# Fitting a minibinder to a phage protein of the HK97 gp10 family

A site that combines an exposed strand edge, hydrophobic patches and polar helix surfaces asks a binder to pair backbones, cover nonpolar side chains and satisfy hydrogen bonds all at once. Such was the problem posed to an 87-residue minibinder by an HK97 gp10 family phage protein from Nostocales.

Target sequence: MGKINIDLSKLNSVINKAFDVAVEAQAEAFQNAIVSDIWEWPRETLRQNSDVVSSPRDIYDTGELYDSLVISRTTNAAEYTWEADYAAIVHDGATTKSCTELPARPWTKVGLEECNASVIMQQQLNKYL

Starting binder: NFRHIIPFDYLKYQRKLKIIREQAVEQFEEGKASKEDVYEVADVLEEKERELSKQEPLDDEEKRQLEEARAKLAEVARELREAAEAQ

Predicted structure:
Amino acid sequence: MGKINIDLSKLNSVINKAFDVAVEAQAEAFQNAIVSDIWEWPRETLRQNSDVVSSPRDIYDTGELYDSLVISRTTNAAEYTWEADYAAIVHDGATTKSCTELPARPWTKVGLEECNASVIMQQQLNKYL
Amino acid sequence: NFRHIIPFDYLKYQRKLKIIREQAVEQFEEGKASKEDVYEVADVLEEKERELSKQEPLDDEEKRQLEEARAKLAEVARELREAAEAQ
Repeated sequence: MGKINIDLSKLNSVINKAFDVAVEAQAEAFQNAIVSDIWEWPRETLRQNSDVVSSPRDIYDTGELYDSLVISRTTNAAEYTWEADYAAIVHDGATTKSCTELPARPWTKVGLEECNASVIMQQQLNKYL
Repeated sequence: NFRHIIPFDYLKYQRKLKIIREQAVEQFEEGKASKEDVYEVADVLEEKERELSKQEPLDDEEKRQLEEARAKLAEVARELREAAEAQ
């Protein structure tokens, strides 16, 4: 930069910390969407099976989907992977072999509506500069 | 499994470019740097833009992020040249 003195050393450290904060905040928003009651609906009555199911169904269930989250950093990005085998079916929905429609429950879209990681990163950067 | 990718590279460029612009303009306005010194900063940003133009993106989303970063580099370089010319 010629005679202009640009000092980015403190900025680089702050960028890395801000990045970590933003990545974790977005992860929290995704995980909050998984445990949210917005996916709850009355279960069908199972009278032919002698069971009555009145509890709302949700995508948290046993916690397997929630616990399967692995976060990795790739070049220039954060990658959020839910490693449960059925994760894509829960997110995108499906039609079963019996022609039953399984609804899409796209928790990542809800998490993105609730958390803007870019804004969080910018706020963290402003806090230290 | 299910995978979602959030690109953060543009944010790193945007914040660095904001600091570079602010410090270059400040030093120029305070008389600590010449018009030619500001042009040298703009030249560096334009060279970085050309370097990014040679990268092969992995998918369409990375392509969009690279194009946005390139556009911001060119924009800040242009703003620096205009700020120096206003004197």

All structures and binding effects described here were computed, and would need experiments to confirm them.

In the starting model, the binder's opening strand paired with the target strand running from Ala78 to Trp82. Its first helix lay against target helices bearing Ile15 and Met121, and joined the second helix in holding the target's N-terminal segment around Ile4. Each mutant was compared with the parent, meaning the best design up to that point.

## H4L

Binder His4 rested against target Phe30 and Thr108 and shared a backbone hydrogen bond with target Tyr80. With leucine there, the mutant came out ahead in the prediction and became the parent. Leu4 kept the same partners, while binder Lys12 gained a hydrogen bond to the backbone of target Thr75. A nonpolar side chain probably cost less to bury beside the phenyl ring than a polar imidazole did.

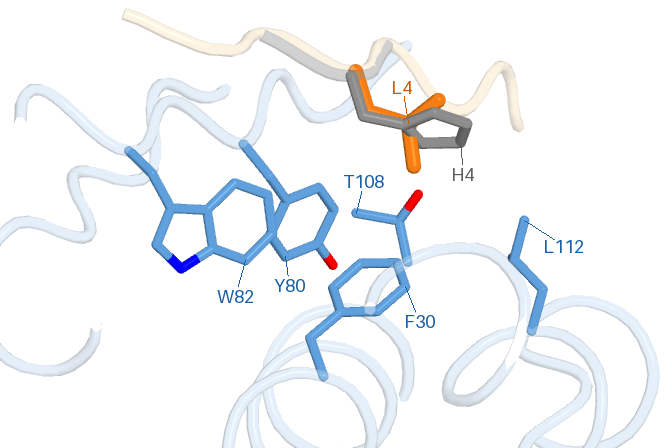
H4L near target Phe30, Tyr80 and Thr108, with the old side chain in gray, the new one in orange and target residues in blue. Dashes in these pictures mark polar contacts in a single prediction; a bond that most other predictions lack is treated as absent in the text.

## K12R

Arginine replaced binder Lys12, which touched target Ile15 and bonded to the Thr75 backbone. The prediction placed this mutant behind the parent. Arg12 preserved those contacts, leaned on Thr75 and added a hydrogen bond to target Asn16, so the contacts did not explain the setback.

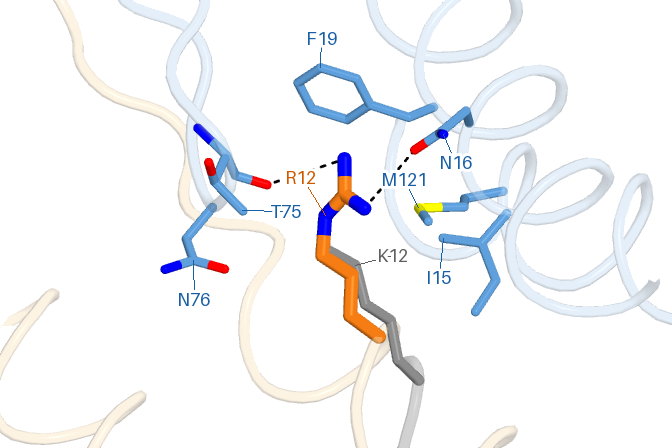
K12R among target Ile15, Asn16 and Thr75.

## V38A

In the binder's second helix, Val38 lay against target Ile4. Shortened to alanine, it gave a mutant that came out behind, and no reliable model of the complex emerged. The missing methyl groups may have supported either the target contact or the binder's own fold.

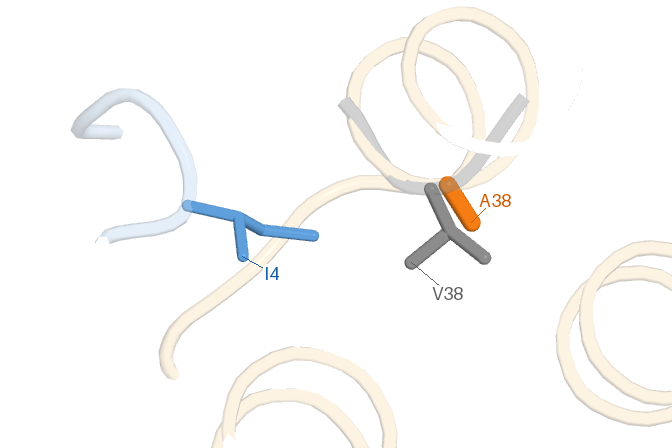
V38A superimposed on the parent's pose, beside target Ile4.

## Q23E

Binder Gln23, changed here to glutamate, touched target Ile6 and hydrogen-bonded to the Asp7 backbone. The mutant fell behind in the prediction. Glu23 still met Ile6 but lost the bond, plausibly because a carboxylate cannot donate a hydrogen bond as an amide can.

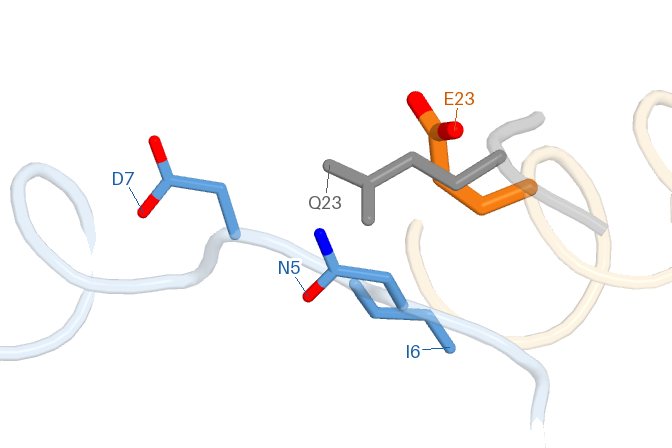
Q23E alongside target Asn5, Ile6 and Asp7.

## K12H

Histidine took the place of binder Lys12, the neighbor of target Ile15 and the Thr75 backbone. Mutant and parent came out about level, and lysine stayed. His12 retained only the Ile15 contact, suggesting that the bond to Thr75 contributed little in this setting.

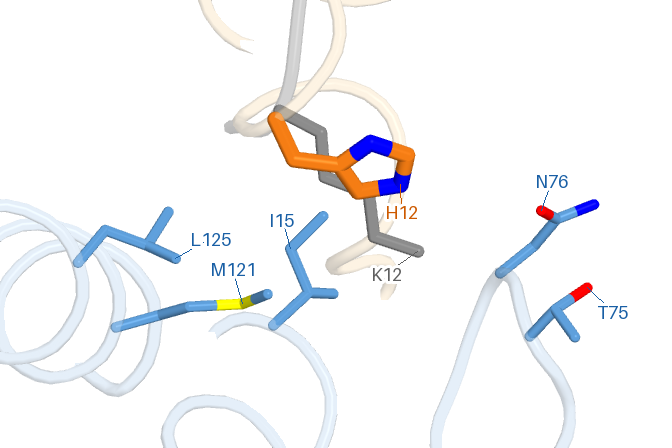
K12H near target Ile15, Thr75 and Asn76.

## K12R, D59T and E62D

This mutant combined K12R, beside target Ile15 and Thr75, with D59T and E62D, where binder Asp59 and Glu62 had no lasting target contact. It came out far ahead in the prediction, and all three edits were carried forward.

Binder Thr59 now hydrogen-bonded to target Asn116, and binder Asp62 to target Asn116 and Ser118. Arg12 kept lysine's contacts, added packing against target Phe19 and Thr75, and bonded to target Asn16. Further hydrogen bonds joined binder Gln14 and Arg15 to target Gln122, and binder Lys16 to target Asn12. Because K12R alone had fallen behind, the gain seemed to require one or both of the other edits, perhaps to anchor the start of the third helix.

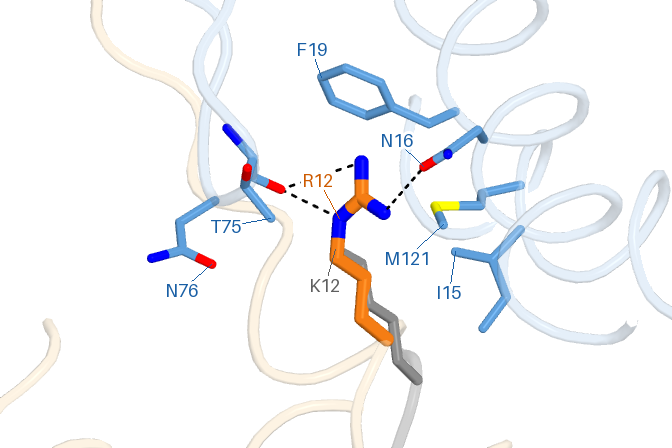
K12R in the triple mutant, with target Ile15, Asn16, Phe19 and Thr75.

## N1F, R15F and D62N

Phenylalanines replaced binder Asn1, which touched target Thr81 and Glu83, and binder Arg15, which lay on target Leu125 and bonded to Gln122 and Asn126. Binder Asp62, bonded to target Asn116 and Ser118, became asparagine. The combination landed far behind the parent.

Phe1 kept its neighbors and added a backbone bond to target Ala84. Phe15 lay against target Met121, Gln122 and Leu125 without arginine's hydrogen bonds, and Asn62 held no stable contact. Added nonpolar surface apparently failed to repay the lost polar links, although no single edit could be blamed.

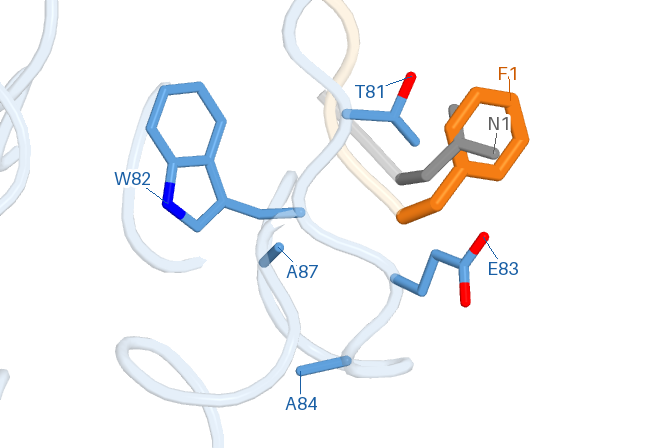
N1F beside target Thr81, Glu83 and Ala84.

## F8N

Binder Phe8 nestled among target Phe19, Ala22, Val23, Ala77, Ala117 and Met121, with a backbone bond to Asn76. An asparagine here came out behind in the prediction. Asn8 kept that bond and gained another to the target Thr75 backbone, but of the hydrophobic group it touched only Phe19. A small amide was probably a poor filling for this pocket.

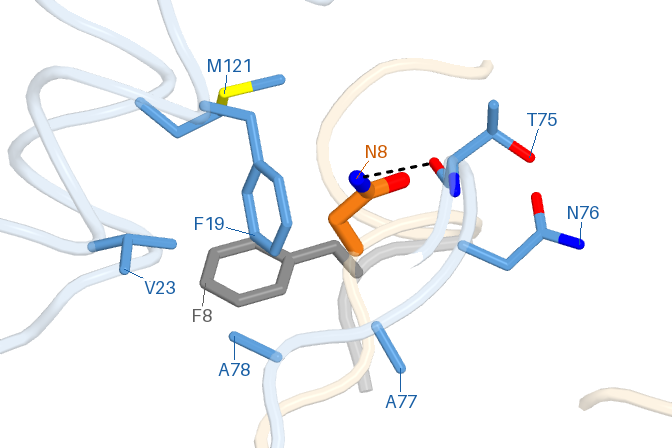
F8N amid target Phe19, Val23, Asn76 and Met121.

## K16Q

Binder Lys16 lay across target Leu8, Leu11 and Ile15 and hydrogen-bonded to Asn12. The glutamine mutant came out ahead and took over as the parent. Gln16 kept these contacts except Ile15. Elsewhere, binder Asp37 met target Lys3, while binder Arg12 left target Phe19 and binder Gln65 lost a bond to target Gln122. A neutral amide may have supplied the Asn12 bond without the cost of holding a charge beside leucines.

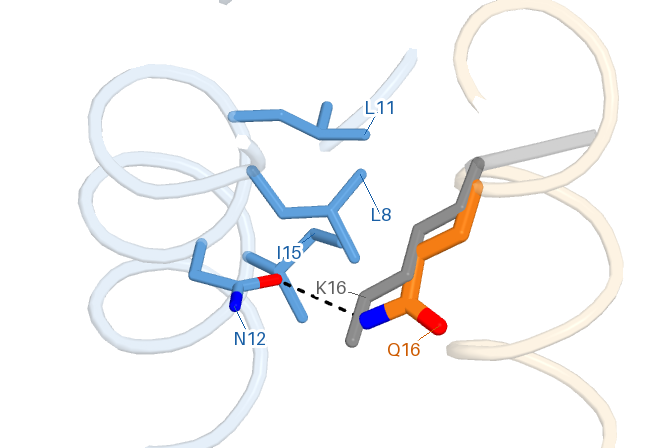
K16Q facing target Leu8, Leu11, Asn12 and Ile15.

## Q65E

Gln65, in the binder's third helix, rested on target Ser118. Changing it to glutamate put the mutant far behind in the prediction. Glu65 had no persistent partner, and binder Thr59 lost its bond to target Asn116. Extra negative charge near binder Glu61 and Asp62 may have unsettled this patch.

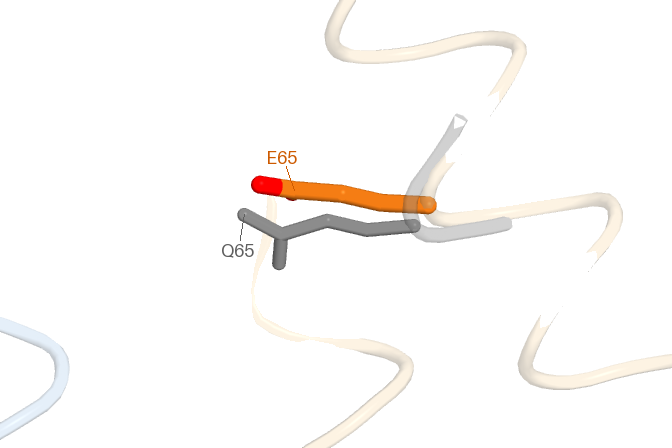
Q65E with the parent binder overlaid on the mutant's pose and no target residue near enough to draw.

## R3K

On the binder strand, Arg3 touched target Glu79. Lysine left the prediction essentially unchanged, and the edit was not kept. Lys3 touched target Thr81 instead, so the position appeared to accept either long, basic side chain.

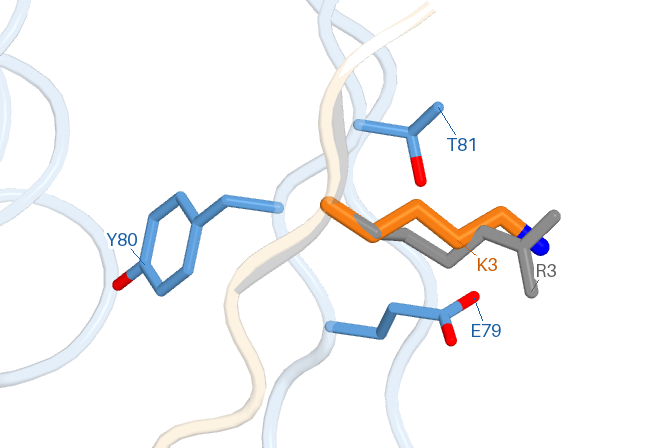
R3K opposite target Glu79, Tyr80 and Thr81.

## Q23H, Q27Y and D62L

Binder Gln23 and Gln27 touched target Ile6 and Ile4 and bonded to the backbones of target Asp7 and Asn5, respectively, while binder Asp62 bonded to target Asn116 and Ser118. With histidine, tyrosine and leucine in their places, the mutant came out far behind. Its placement on the target was too uncertain for contacts to be read. Disturbing two polar anchoring regions at once was a plausible cause, but the edits could not be separated.

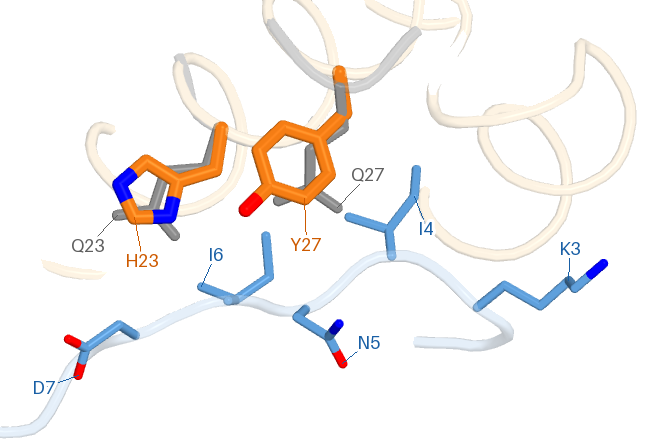
Q23H and Q27Y superimposed on the parent's pose, along target Lys3 to Asp7.

## N1Q, F8L and Q65E

In the parent, binder Asn1 touched target Thr81 and Glu83, binder Phe8 sat among target Phe19, Val23, Ala117 and Met121, and binder Gln65 met target Ser118. Together, N1Q, F8L and Q65E came out behind in the prediction.

Gln1 kept the same neighbors, Leu8 exchanged target Val23 for Ser118, and Glu65 bonded to target Gln122. Leucine may have filled the pocket less fully. The deficit was smaller than with Q65E alone, suggesting that the cost of that glutamate depended on its surroundings.

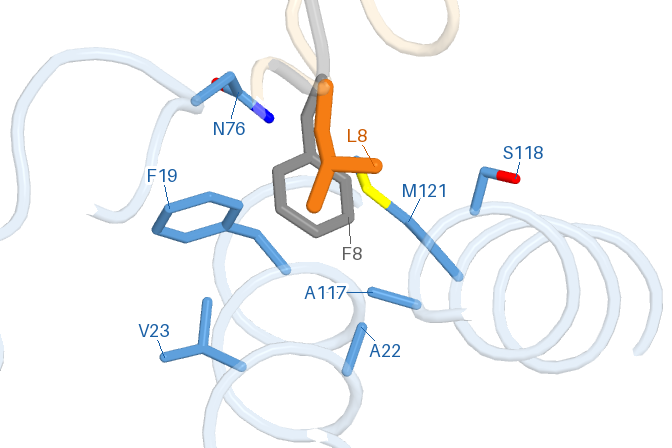
F8L among target Phe19, Val23, Ala117 and Met121.

## E61Q

Binder Glu61 lay against target Asn116 and Val119. Its amide counterpart, glutamine, finished about even with the parent, which was retained. Gln61 touched only Val119, so neither the charge nor this contact with Asn116 seemed essential.

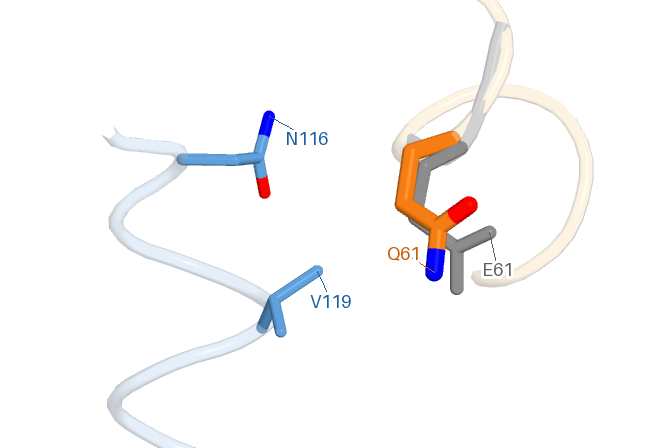
E61Q next to target Asn116 and Val119.

## D9S

Serine replaced Asp9, which began the binder's first helix and both touched target Asn76 and paired with its backbone. In the prediction, this mutant trailed far behind. Ser9 preserved the local contacts, but binder Arg15 and Gln23 lost their bonds to target Gln122 and Asp7, and binder Ile20 took over from Gln16 against target Leu8. Aspartate often stabilizes the start of a helix, so its removal may have shifted how the whole helix sat.

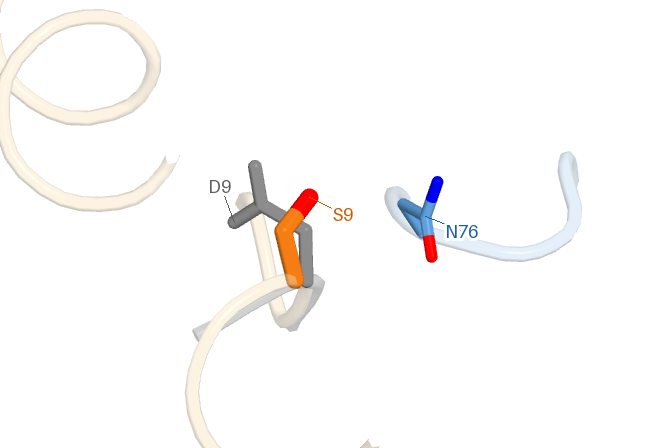
D9S beside target Asn76.

## R3K, V41W and Q65H

Binder Arg3 touched target Glu79, binder Val41 met target Met1 and Ile4, and binder Gln65 lay on target Ser118. The mutant carrying R3K, V41W and Q65H came out far behind. Lys3 added target Thr81 and Trp41 added target Ile6, whereas His65 only grazed target Ser118 and Gln122. Binder Arg15 also lost its bond to Gln122. Since R3K alone had been neutral, the bulky tryptophan, the histidine or both were the likelier cause.

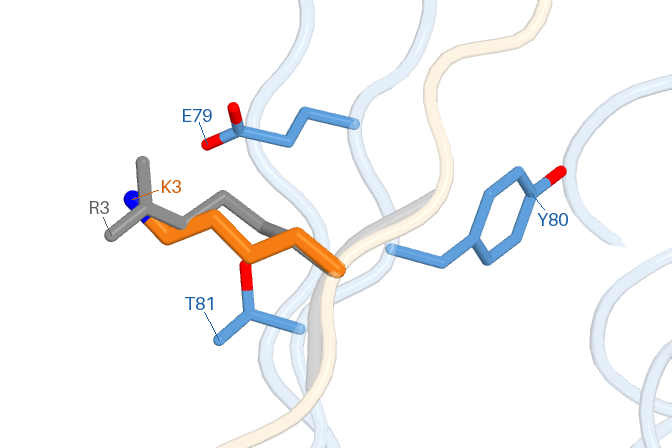
R3K in the triple mutant, across from target Glu79, Tyr80 and Thr81.

## Q23Y

Tyrosine was placed at binder Gln23, which touched target Ile6 and bonded to the Asp7 backbone. The prediction put the mutant behind. Tyr23 covered target Ile4 and Ile6 but made no such bond. Binder Ala24 and Gln27 lost touch with Ile4, and Gln27 also gave up its bond to target Asn5. The ring probably crowded its neighbors off the target.

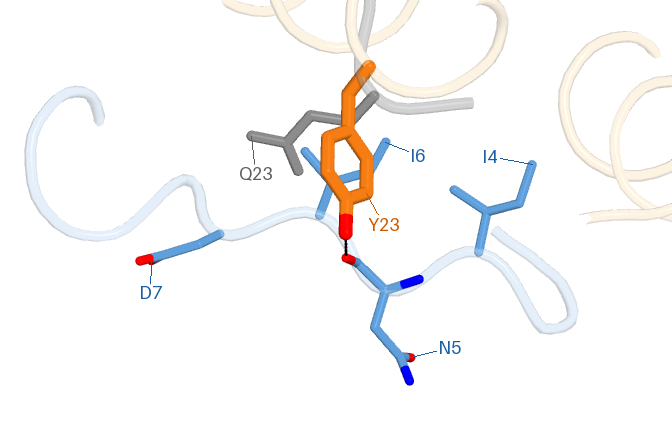
Q23Y along target Ile4, Asn5, Ile6 and Asp7.

## F8Y

This edit added a hydroxyl to binder Phe8, in the pocket of target Phe19, Val23, Ala117 and Met121. The mutant came out behind the parent. Tyr8 traded Met121 for target Ala77, and binder Asp62 lost its bond to target Asn116. The nonpolar pocket probably offered little compensation for burying a hydroxyl.

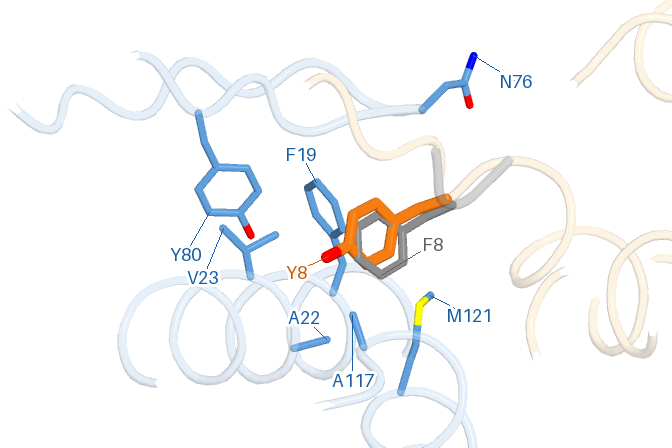
F8Y surrounded by target Phe19, Val23, Ala117 and Met121.

## F2M

Binder Phe2 paired its backbone with target Trp82 and lay among that residue and target Ala87, Ala88, His91, Trp107 and Thr108. Methionine came out roughly level in the prediction and was not adopted. Met2 lost Ala88 and Thr108 but kept the rest, suggesting that a flexible hydrophobic chain could stand in for the ring.

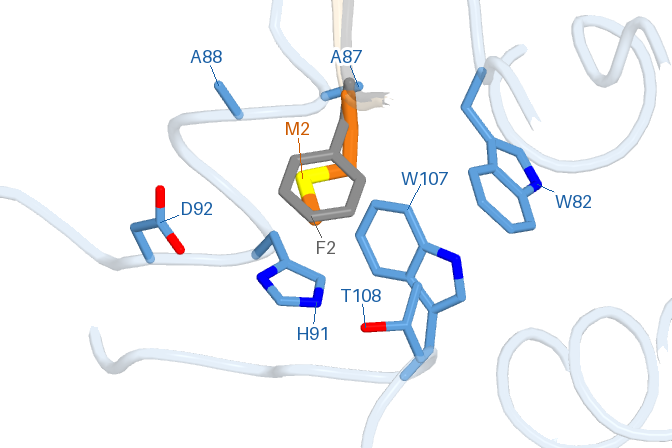
F2M among target Trp82, Ala87, His91 and Trp107.

## What the target favored

The best design of the series carried H4L, K12R, K16Q, D59T and E62D. It came out far ahead of the start in the prediction, with a confidently modelled interface.

Best design: NFRLIIPFDYLRYQRQLKIIREQAVEQFEEGKASKEDVYEVADVLEEKERELSKQEPLTDEDKRQLEEARAKLAEVARELREAAEAQ

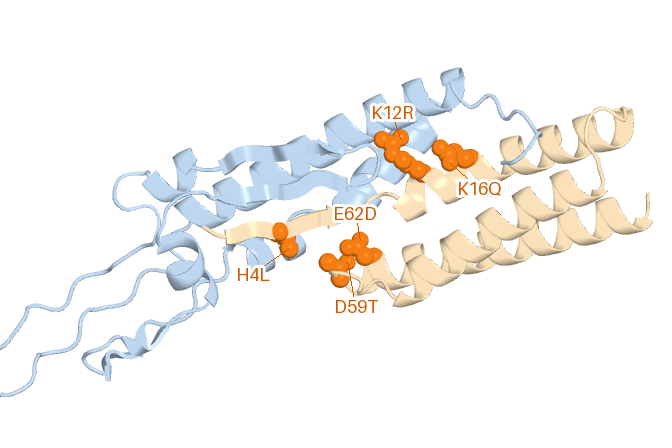
The whole final complex, with the target in pale blue, the binder in pale orange and side chains that differ from the start as orange spheres.

The predictions favored a binder strand paired along target Ala78 to Trp82 and presenting hydrophobic side chains: phenylalanine or methionine at binder position 2, leucine over histidine at 4, and the unvaried isoleucine at 6. At position 8, in the pocket by target Phe19, they preferred phenylalanine to asparagine or tyrosine.

Along the binder's first helix they favored aspartate at 9 and glutamine at 16 and 23, with Arg15 and Gln27 supplying further hydrogen bonds. Binder Arg12 came out ahead only together with Thr59 and Asp62, short polar residues that engaged the target around Asn116 and Ser118, where binder Gln65 also rested. Binder positions 3 and 61 tolerated conservative edits.

The predictions argued against negative charge at binder positions 23 or 65, against shrinking Val38, and against rings in place of the glutamines that held the target's N-terminal backbone.